# Redesigning a minibinder against a Rhizobium album DUF4174 protein

The target is a DUF4174 domain-containing protein from Rhizobium album.

Target sequence: MLKSLVTEILGSPVAPQPAAEGLQPFRGLNRVLLIFSDRDNAAAARQENLVLAERDGLAERDMIVLRIRGSAVQPLFGSPPPLDAERLRRDMDVVDGEFCTVLVAKDGTSKLRGGKPVSAGEIFALIDAMLDQEAAALSGAGMKR

Starting binder: SLEQELRALQRELKYAKEMLAEAQERLRKARAEGASEEEIEEIEEEVEAQKEIIEEIKREIAEVKRKIAEAQ

Predicted starting complex, target first:
């Protein structure tokens, strides 16, 4: 399921990327969902509906939700400092005017990238599976923290 | 499953209809209170976006229902 979701959304596995410089304030603190708005805003608005209906789940996972449209970064969930839309587009290799949703982990790397809206349940399942995998790896490797 | 997909779309449709109604009420209040032209335009844009979302979801529901009927 998680492997299928990543493959379907991106058309290929999520490539490792450098830590997003435009999201430095969130390192170690928040997961960030970036919603890059399409030209007519319909796909972005749908993505917003899907995730903002699940605010408790967003809070439980330390999430910030941002809409990037033109030169503006609009916080939809959370209270971030001012951010640079063009930097975020460069960080994520996103063309202005095309819809893209990106989940950025606390280490600043992207873990999900989609050209169509993604349900909150799918986003949460991905986060939870990564946390379970990290916990299992720590127990199985004998490395405790 | 197709049935789980249909239920998810139906929940999404209900939410989008609620968002449309909320945006339409905000628009009515903003006009009555003499809000700026920019504020009015932003709310009008949201109303249109929700209408488009609703139509898109309806098309997706029809497609899933067709697939369910074909499987029967």
């Amino acid at each position: 399921m998680l492997k299928s979701l990543v493959t379907e959304i991106l058309g290929s596995p999520v490539a490792p990327q450098p830590a997003a410089e435009g999201l430095q304030p969130f390192r170690g603190l928040n997961r960030v969902l970036l919603i890059f708005s399409d030209r007519d805003n319909a796909a972005a608005a749908r993505q917003e509906n899907l995730v903002l209906a699940e605010r408790d789940g967003l809070a439980e996972r330390d999430m910030i939700v941002l809409r990037i449209r033109g030169s503006a970064v609009q916080p939809l969930f959370g209270s971030p400092p001012p951010l640079d839309a063009e930097r975020l587009r460069r960080d994520m290799d996103v063309v202005d005017g095309e819809f893209c949703t990106v989940l950025v982990a606390k280490d600043g790397t992207s873990k999900l990238r989609g050209g169509k809206p993604v349900s909150a349940g799918e986003i949460f399942a991905l986060i939870d599976a990564m946390l379970d995998q990290e916990a299992a790896a720590l127990s199985g490797a004998g490395m405790k923290r | 499953s197709l049935e789980q997909e249909l239920r998810a779309l139906q929940r999404e449709l209900k939410y989008a209809k609620e968002m449309l109604a909320e945006a339409q009420e905000r628009l009515r209040k903003a006009r009555a209170e003499g809000a700026s032209e920019e504020e009015i335009e932003e709310i009008e844009e949201e109303v249109e976006a929700q209408k488009e979302i609703i139509e898109e979801i309806k098309r997706e529901i029809a497609e899933v229902k067709r697939k369910i009927a074909e499987a029967q």

Every structure and outcome described here is a model's prediction, and none has been checked at the bench.

## Round 1: I53W

Carrying I53W, the binder is predicted to attach to the target less firmly. Ile53, on the binder's second helix, rests against the target's Ala45 and Arg46. Tryptophan shifts toward target Ala42 and hydrogen-bonds to its backbone, but binder Glu56 loses its salt bridge to Arg46. Despite new contacts on the first helix, the indole seems an awkward fit, and Ile53 stays.

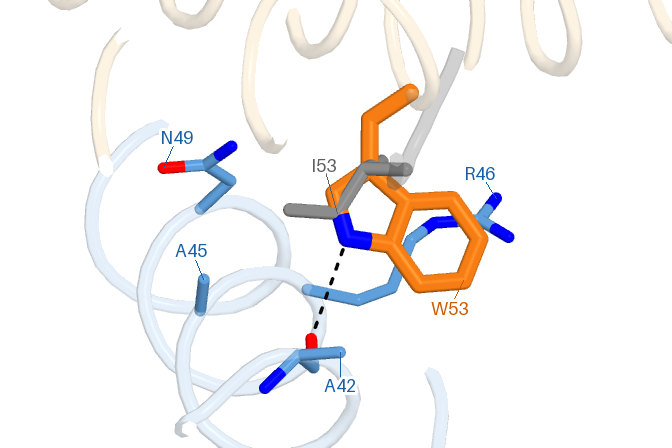
I53W beside target Ala42, Ala45, Arg46 and Asn49, with the old side chain gray, the new one orange and the target's residues blue. Dashes in these pictures mark polar contacts in a single prediction; the text goes by what most predictions agree on, which may be fewer bonds.

## Round 2: E56Q

The model places E56Q about level with the baseline. Glutamine keeps the shape of binder Glu56 but drops its charge, reducing the salt bridge with target Arg46 to a glancing contact. Binder Glu12 and Glu60 also pair with that arginine, which may make this bridge expendable. The baseline is unchanged.

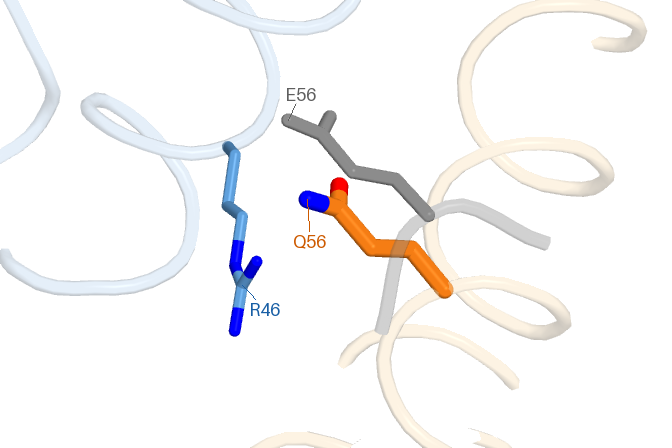
E56Q near target Arg46.

## Round 3: M19Q, E45N and A49I

According to the prediction, the variant with M19Q, E45N and A49I binds better than the baseline. Binder Ala49 hardly reaches target Ala45, whereas the larger isoleucine settles against the target's Asn41 and Ala42. Binder Asn45 gives up the glutamate's salt bridge to target Arg69, and position 19 only grazes target Asn49 either way. On the binder's first helix, Arg11 gains a salt bridge to target Glu54 and Tyr15 picks up target Leu52.

The added packing is a plausible cause, though no substitution can be credited alone. All three go into the new baseline.

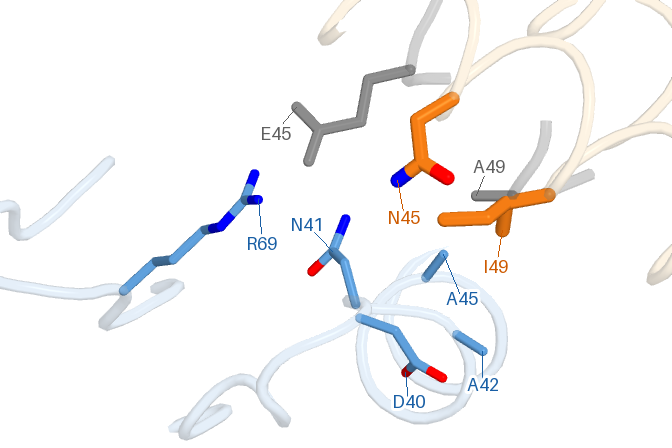
A49I and E45N with target Asp40, Asn41, Ala42, Ala45 and Arg69.

## Round 4: Q50T

With Q50T, the binder is expected to hold on about as firmly as before. Binder Gln50 hydrogen-bonds to target Asn49, while the shorter threonine finds no lasting partner. That bond apparently adds little, perhaps because water can satisfy the same groups. Gln50 is kept.

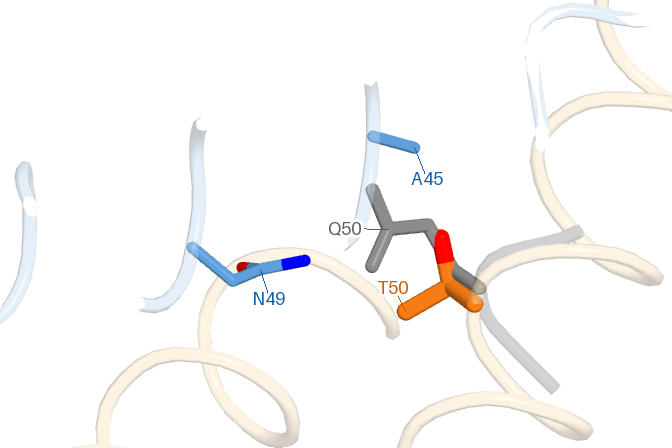
Q50T with target Ala45 and Asn49.

## Round 5: R11S, E12Y and E42W

Modelling puts R11S, E12Y and E42W together below the baseline. Each removes a salt bridge: binder Arg11 to target Glu54, binder Glu12 to target Arg46, and binder Glu42 to target Arg69. Serine makes no stable contact, tyrosine retains only target Leu50, and tryptophan lies against target Asn41 and Arg69. Binder Glu52 also replaces Glu60 at Arg46. The new packing probably fails to repay the lost charge pairs, and the set is dropped.

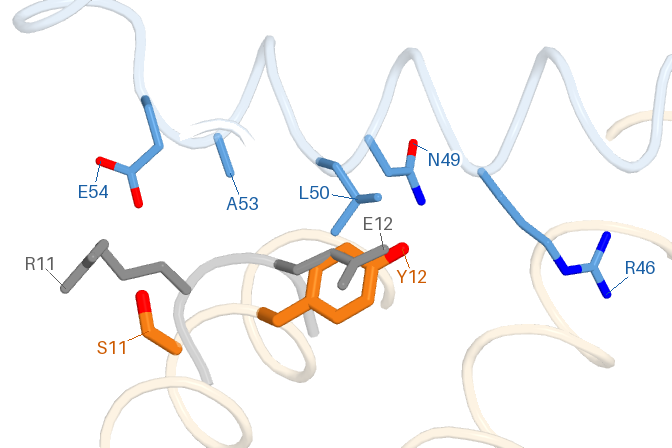
E12Y and R11S with target Arg46, Asn49, Leu50, Ala53 and Glu54.

## Round 6: I49L, I53E and E60D

The variant with I49L, I53E and E60D is predicted to bind far worse. The model cannot place it reliably, so only the old contacts can guide us. I53E puts a charge where the binder covered the methyl group of target Ala45, which is my main suspect. However, I49L also reshapes the contact with target Asn41 and Ala42, and E60D shortens a partner of target Arg46. None is retained.

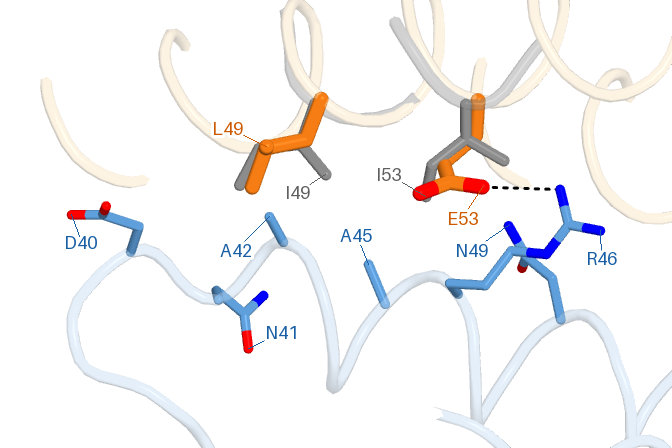
I49L and I53E with target Asp40, Asn41, Ala42, Ala45, Arg46 and Asn49.

## Round 7: R11E, E12M and E42Q

Carrying R11E, E12M and E42Q, the binder is expected to attach much less firmly. Its salt bridges from these positions to target Glu54, Arg46 and Arg69 all disappear. Binder Glu11 and Met12 sit against target Ala53 instead, binder Tyr15 leaves that alanine, and binder Glu46 takes over Arg69. This looks like a shifted interface, possibly encouraged by putting an acid near Glu54. The baseline stands.

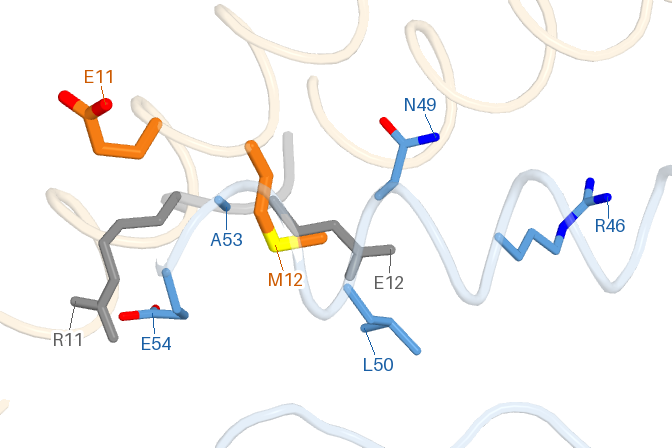
E12M and R11E with target Arg46, Asn49, Leu50, Ala53 and Glu54.

## Round 8: A8R, Y15D and Q50Y

The combination of A8R, Y15D and Q50Y falls far below the baseline in the prediction, with no trustworthy binding mode. Binder Tyr15 had covered the target's Asn49, Leu52 and Ala53, a largely nonpolar patch that a short, charged aspartate should suit poorly. The other substitutions add bulk near target Glu54 and Asn49, so the blame cannot be assigned. All are discarded.

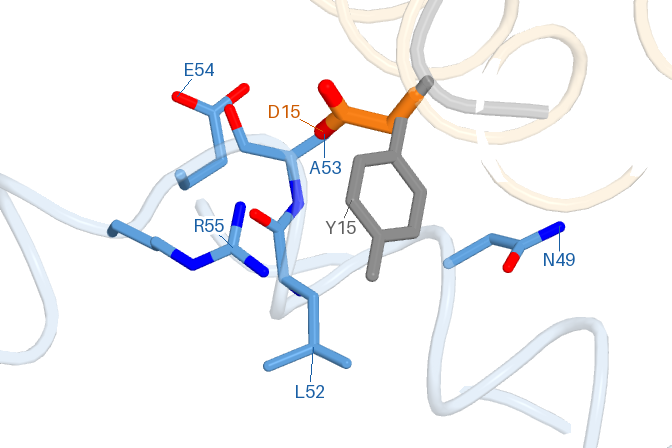
Y15D laid onto the earlier design's pose, with target Asn49, Leu52, Ala53, Glu54 and Arg55.

## Round 9: A8N, R11V and E12K

According to the model, the variant with A8N, R11V and E12K binds far worse. Again the complex is too uncertain to read. Valine cannot replace binder Arg11's salt bridge to target Glu54, and lysine brings a positive charge to where binder Glu12 met target Arg46. These seem likelier causes than the change at position 8, which only skimmed Glu54. The baseline remains.

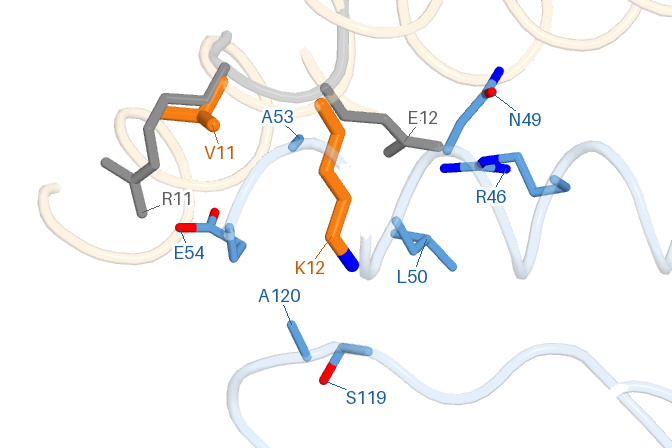
E12K and R11V laid onto the earlier design's pose, with target Arg46, Asn49, Leu50, Ala53, Glu54, Ser119 and Ala120.

## Round 10: I53F

With I53F alone, predicted binding is much weaker. Phenylalanine meets the same target residues as isoleucine, Ala45 and Arg46, while packing is lost between binder Glu12 and Arg46 and between binder Ile49 and target Asn41. Q50T loses those contacts too without harm, so they do not explain the drop. Taken with I53W, the result suggests that an aromatic ring fits poorly against this stretch of target helix. Ile53 stays.

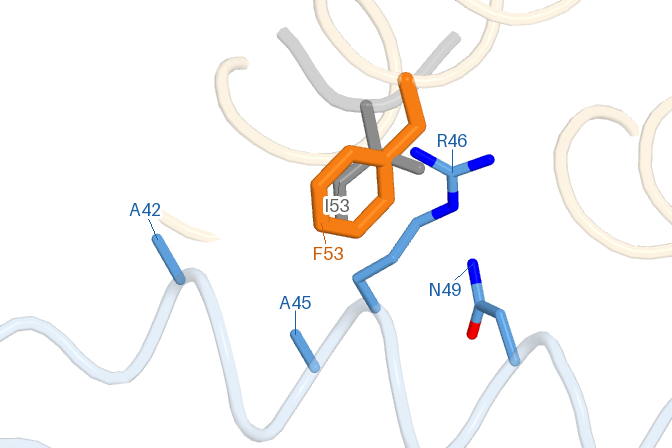
I53F with target Ala42, Ala45, Arg46 and Asn49.

## Round 11: E12S

The model ranks E12S below the baseline. Binder Glu12 lies along the target's Arg46, Asn49 and Leu50 and forms a salt bridge with the arginine. Serine only brushes these residues, and a new contact between binder Ile53 and Asn49 does not compensate. Position 12 therefore matters by itself, although charge and reach are lost together here. The glutamate is kept.

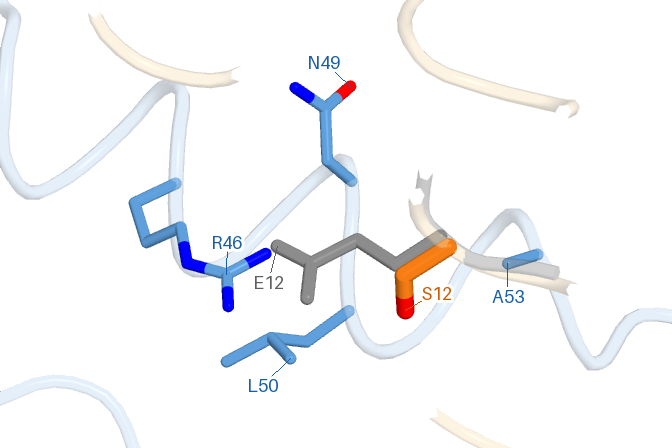
E12S with target Arg46, Asn49, Leu50 and Ala53.

## Round 12: E42D

The E42D variant is predicted to bind much as the baseline does. Aspartate keeps the charge on the binder's second helix, but it is a carbon shorter and loses the salt bridge to target Arg69. That pairing appears dispensable, and the baseline does not change.

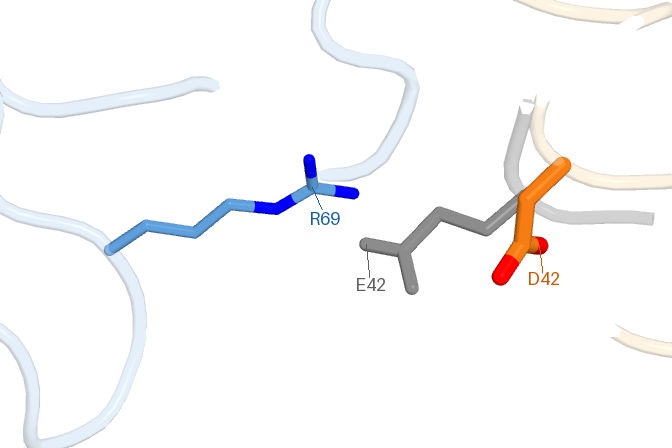
E42D near target Arg69.

## Round 13: I57V

Carrying I57V, the binder is expected to attach more firmly. Both isoleucine and valine at this second-helix position make only marginal contact with target Arg46, and the sole change elsewhere is that binder Glu12 stops packing against that arginine while keeping its salt bridge. The contacts do not explain the gain, though removing a methyl group might let the helices settle differently. Val57 joins the baseline.

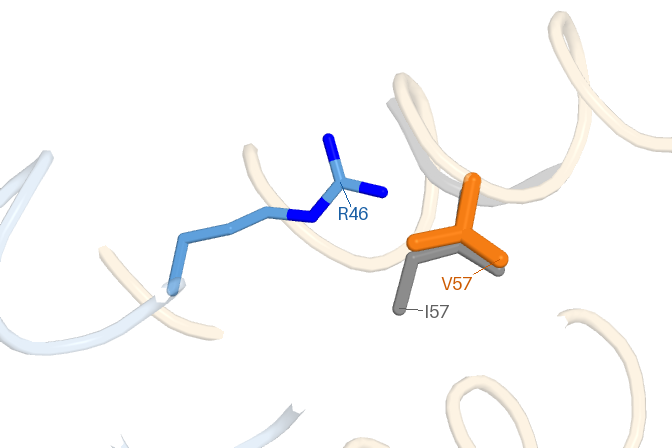
I57V near target Arg46.

## Round 14: E56K

The prediction leaves E56K roughly level with the baseline. Lysine replaces the binder's salt bridge with a like charge close to target Arg46, which would ordinarily be unfavorable. Its flexible side chain may let the charge escape toward solvent. Together with E56Q, this suggests that little depends on the charge at position 56. Glu56 is retained.

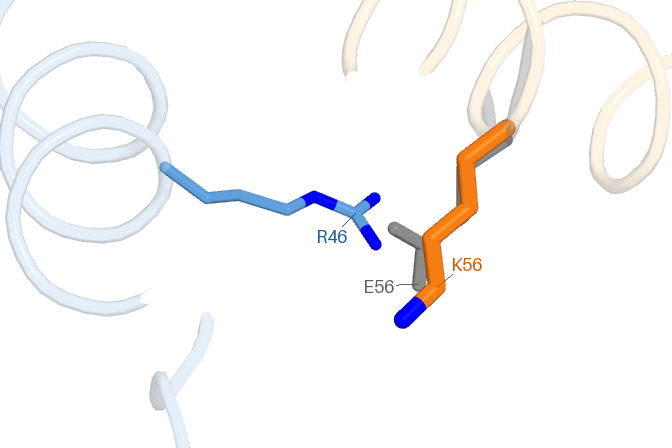
E56K near target Arg46.

## Round 15: Y15L, N45E and V57I

The variant with Y15L, N45E and V57I is predicted to bind far worse than the baseline. Binder Leu15 still contacts the target's Asn49, Leu52 and Ala53, binder Glu45 just reaches target Asp40, and binder Ile57 remains at the fringe of target Arg46. The contacts say little about so large a fall. Candidates include the smaller side chain at 15, an acid near Asp40, and the reversal of round 13's gain. The set is dropped.

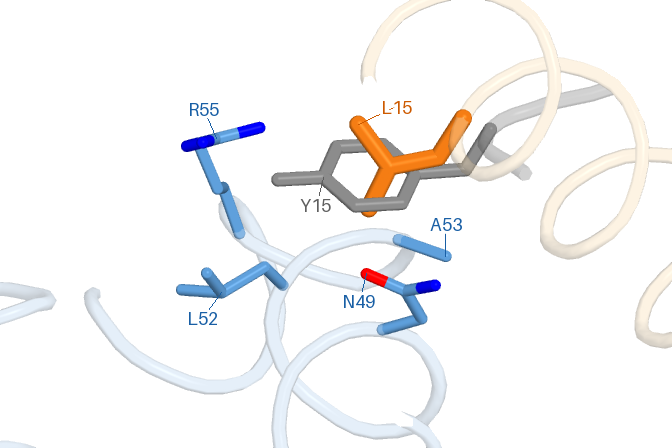
Y15L with target Asn49, Leu52, Ala53 and Arg55.

## Round 16: E12D

With E12D, the binder is expected to hold the target about equally well. Aspartate gives up the packing against target Leu50 but preserves the salt bridge to target Arg46, while binder Glu42 regains target Arg69. Set beside E12S, this points to the negative charge as the important feature of position 12. The baseline keeps Glu12.

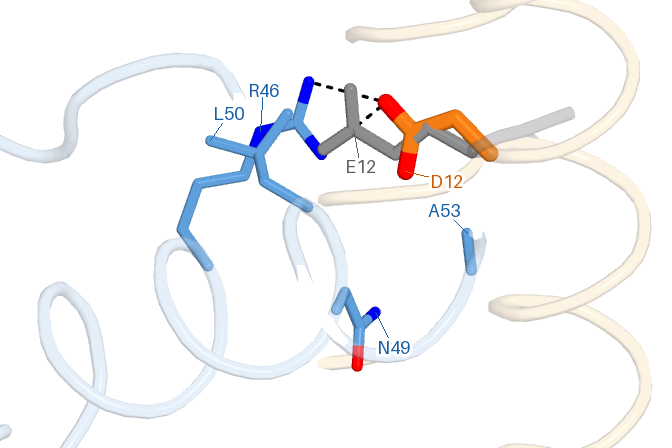
E12D with target Arg46, Asn49, Leu50 and Ala53.

## Round 17: Y15L

On its own, Y15L is modelled below the baseline. Leucine touches the same target residues as tyrosine, Asn49, Leu52 and Ala53, so I infer that the broad ring covers them more effectively. The loss is smaller than in round 15, suggesting that N45E, V57I or both added to the cost there. Tyr15 stays.

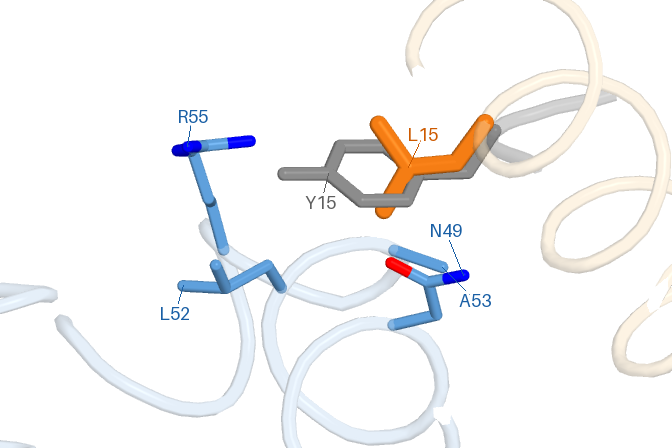
Y15L with target Asn49, Leu52, Ala53 and Arg55.

## Round 18: E12M, I49W and I53E

According to the prediction, the variant with E12M, I49W and I53E binds far worse, and it has no dependable placement on the target. Methionine removes the binder's charge opposite target Arg46, tryptophan could crowd target Asn41 and Ala42, and glutamate replaces the nonpolar contact with target Ala45. Any of these could contribute, and none is carried forward.

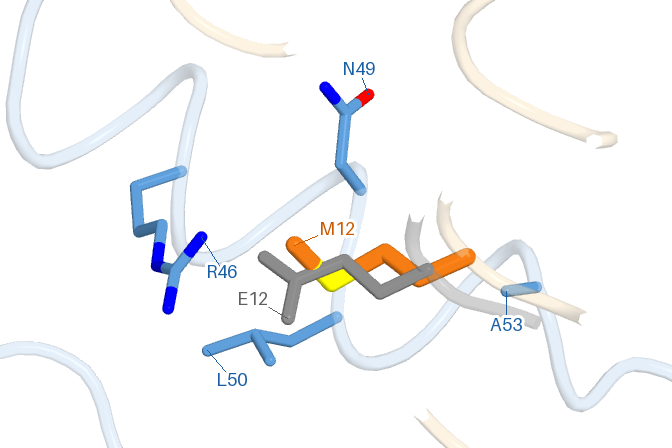
E12M with target Arg46, Asn49, Leu50 and Ala53.

## The final design

The best design is the baseline from round 13, carrying M19Q, E45N, A49I and I57V. It is predicted to bind far better than the starting binder, and the model is confident of its interface.

Final sequence: SLEQELRALQRELKYAKEQLAEAQERLRKARAEGASEEEIEEIENEVEIQKEIIEEVKREIAEVKRKIAEAQ

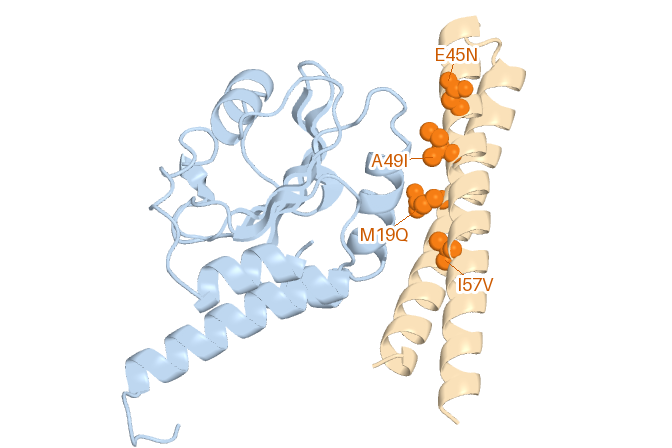
The whole final complex, with the target pale blue, the binder pale orange and the side chains that differ from the start as orange spheres.

## What this target wants from a binder

On the binder's first helix, the predictions favor an acid at position 12, either glutamate or aspartate, to meet target Arg46. They prefer tyrosine to leucine at 15, over the target's Asn49, Leu52 and Ala53. Binder Arg11 complements target Glu54 and seems worth keeping, though it is never changed alone.

On the second helix, they favor isoleucine at 53 against target Ala45 and Arg46, and valine over isoleucine at 57. Binder Ile49 against target Asn41 and Ala42 is supported only in combination with Gln19 and Asn45. Binder Glu60 also pairs with Arg46, but its own contribution is unresolved. Positions 42, 50 and 56 tolerate the single substitutions tried, even when a salt bridge or hydrogen bond is lost.

The predictions argue against aromatic rings at 53, loss of the acid at 12 and a smaller side chain at 15. Acids at 11, 15 or 53 also look risky, although that evidence comes only from combined substitutions.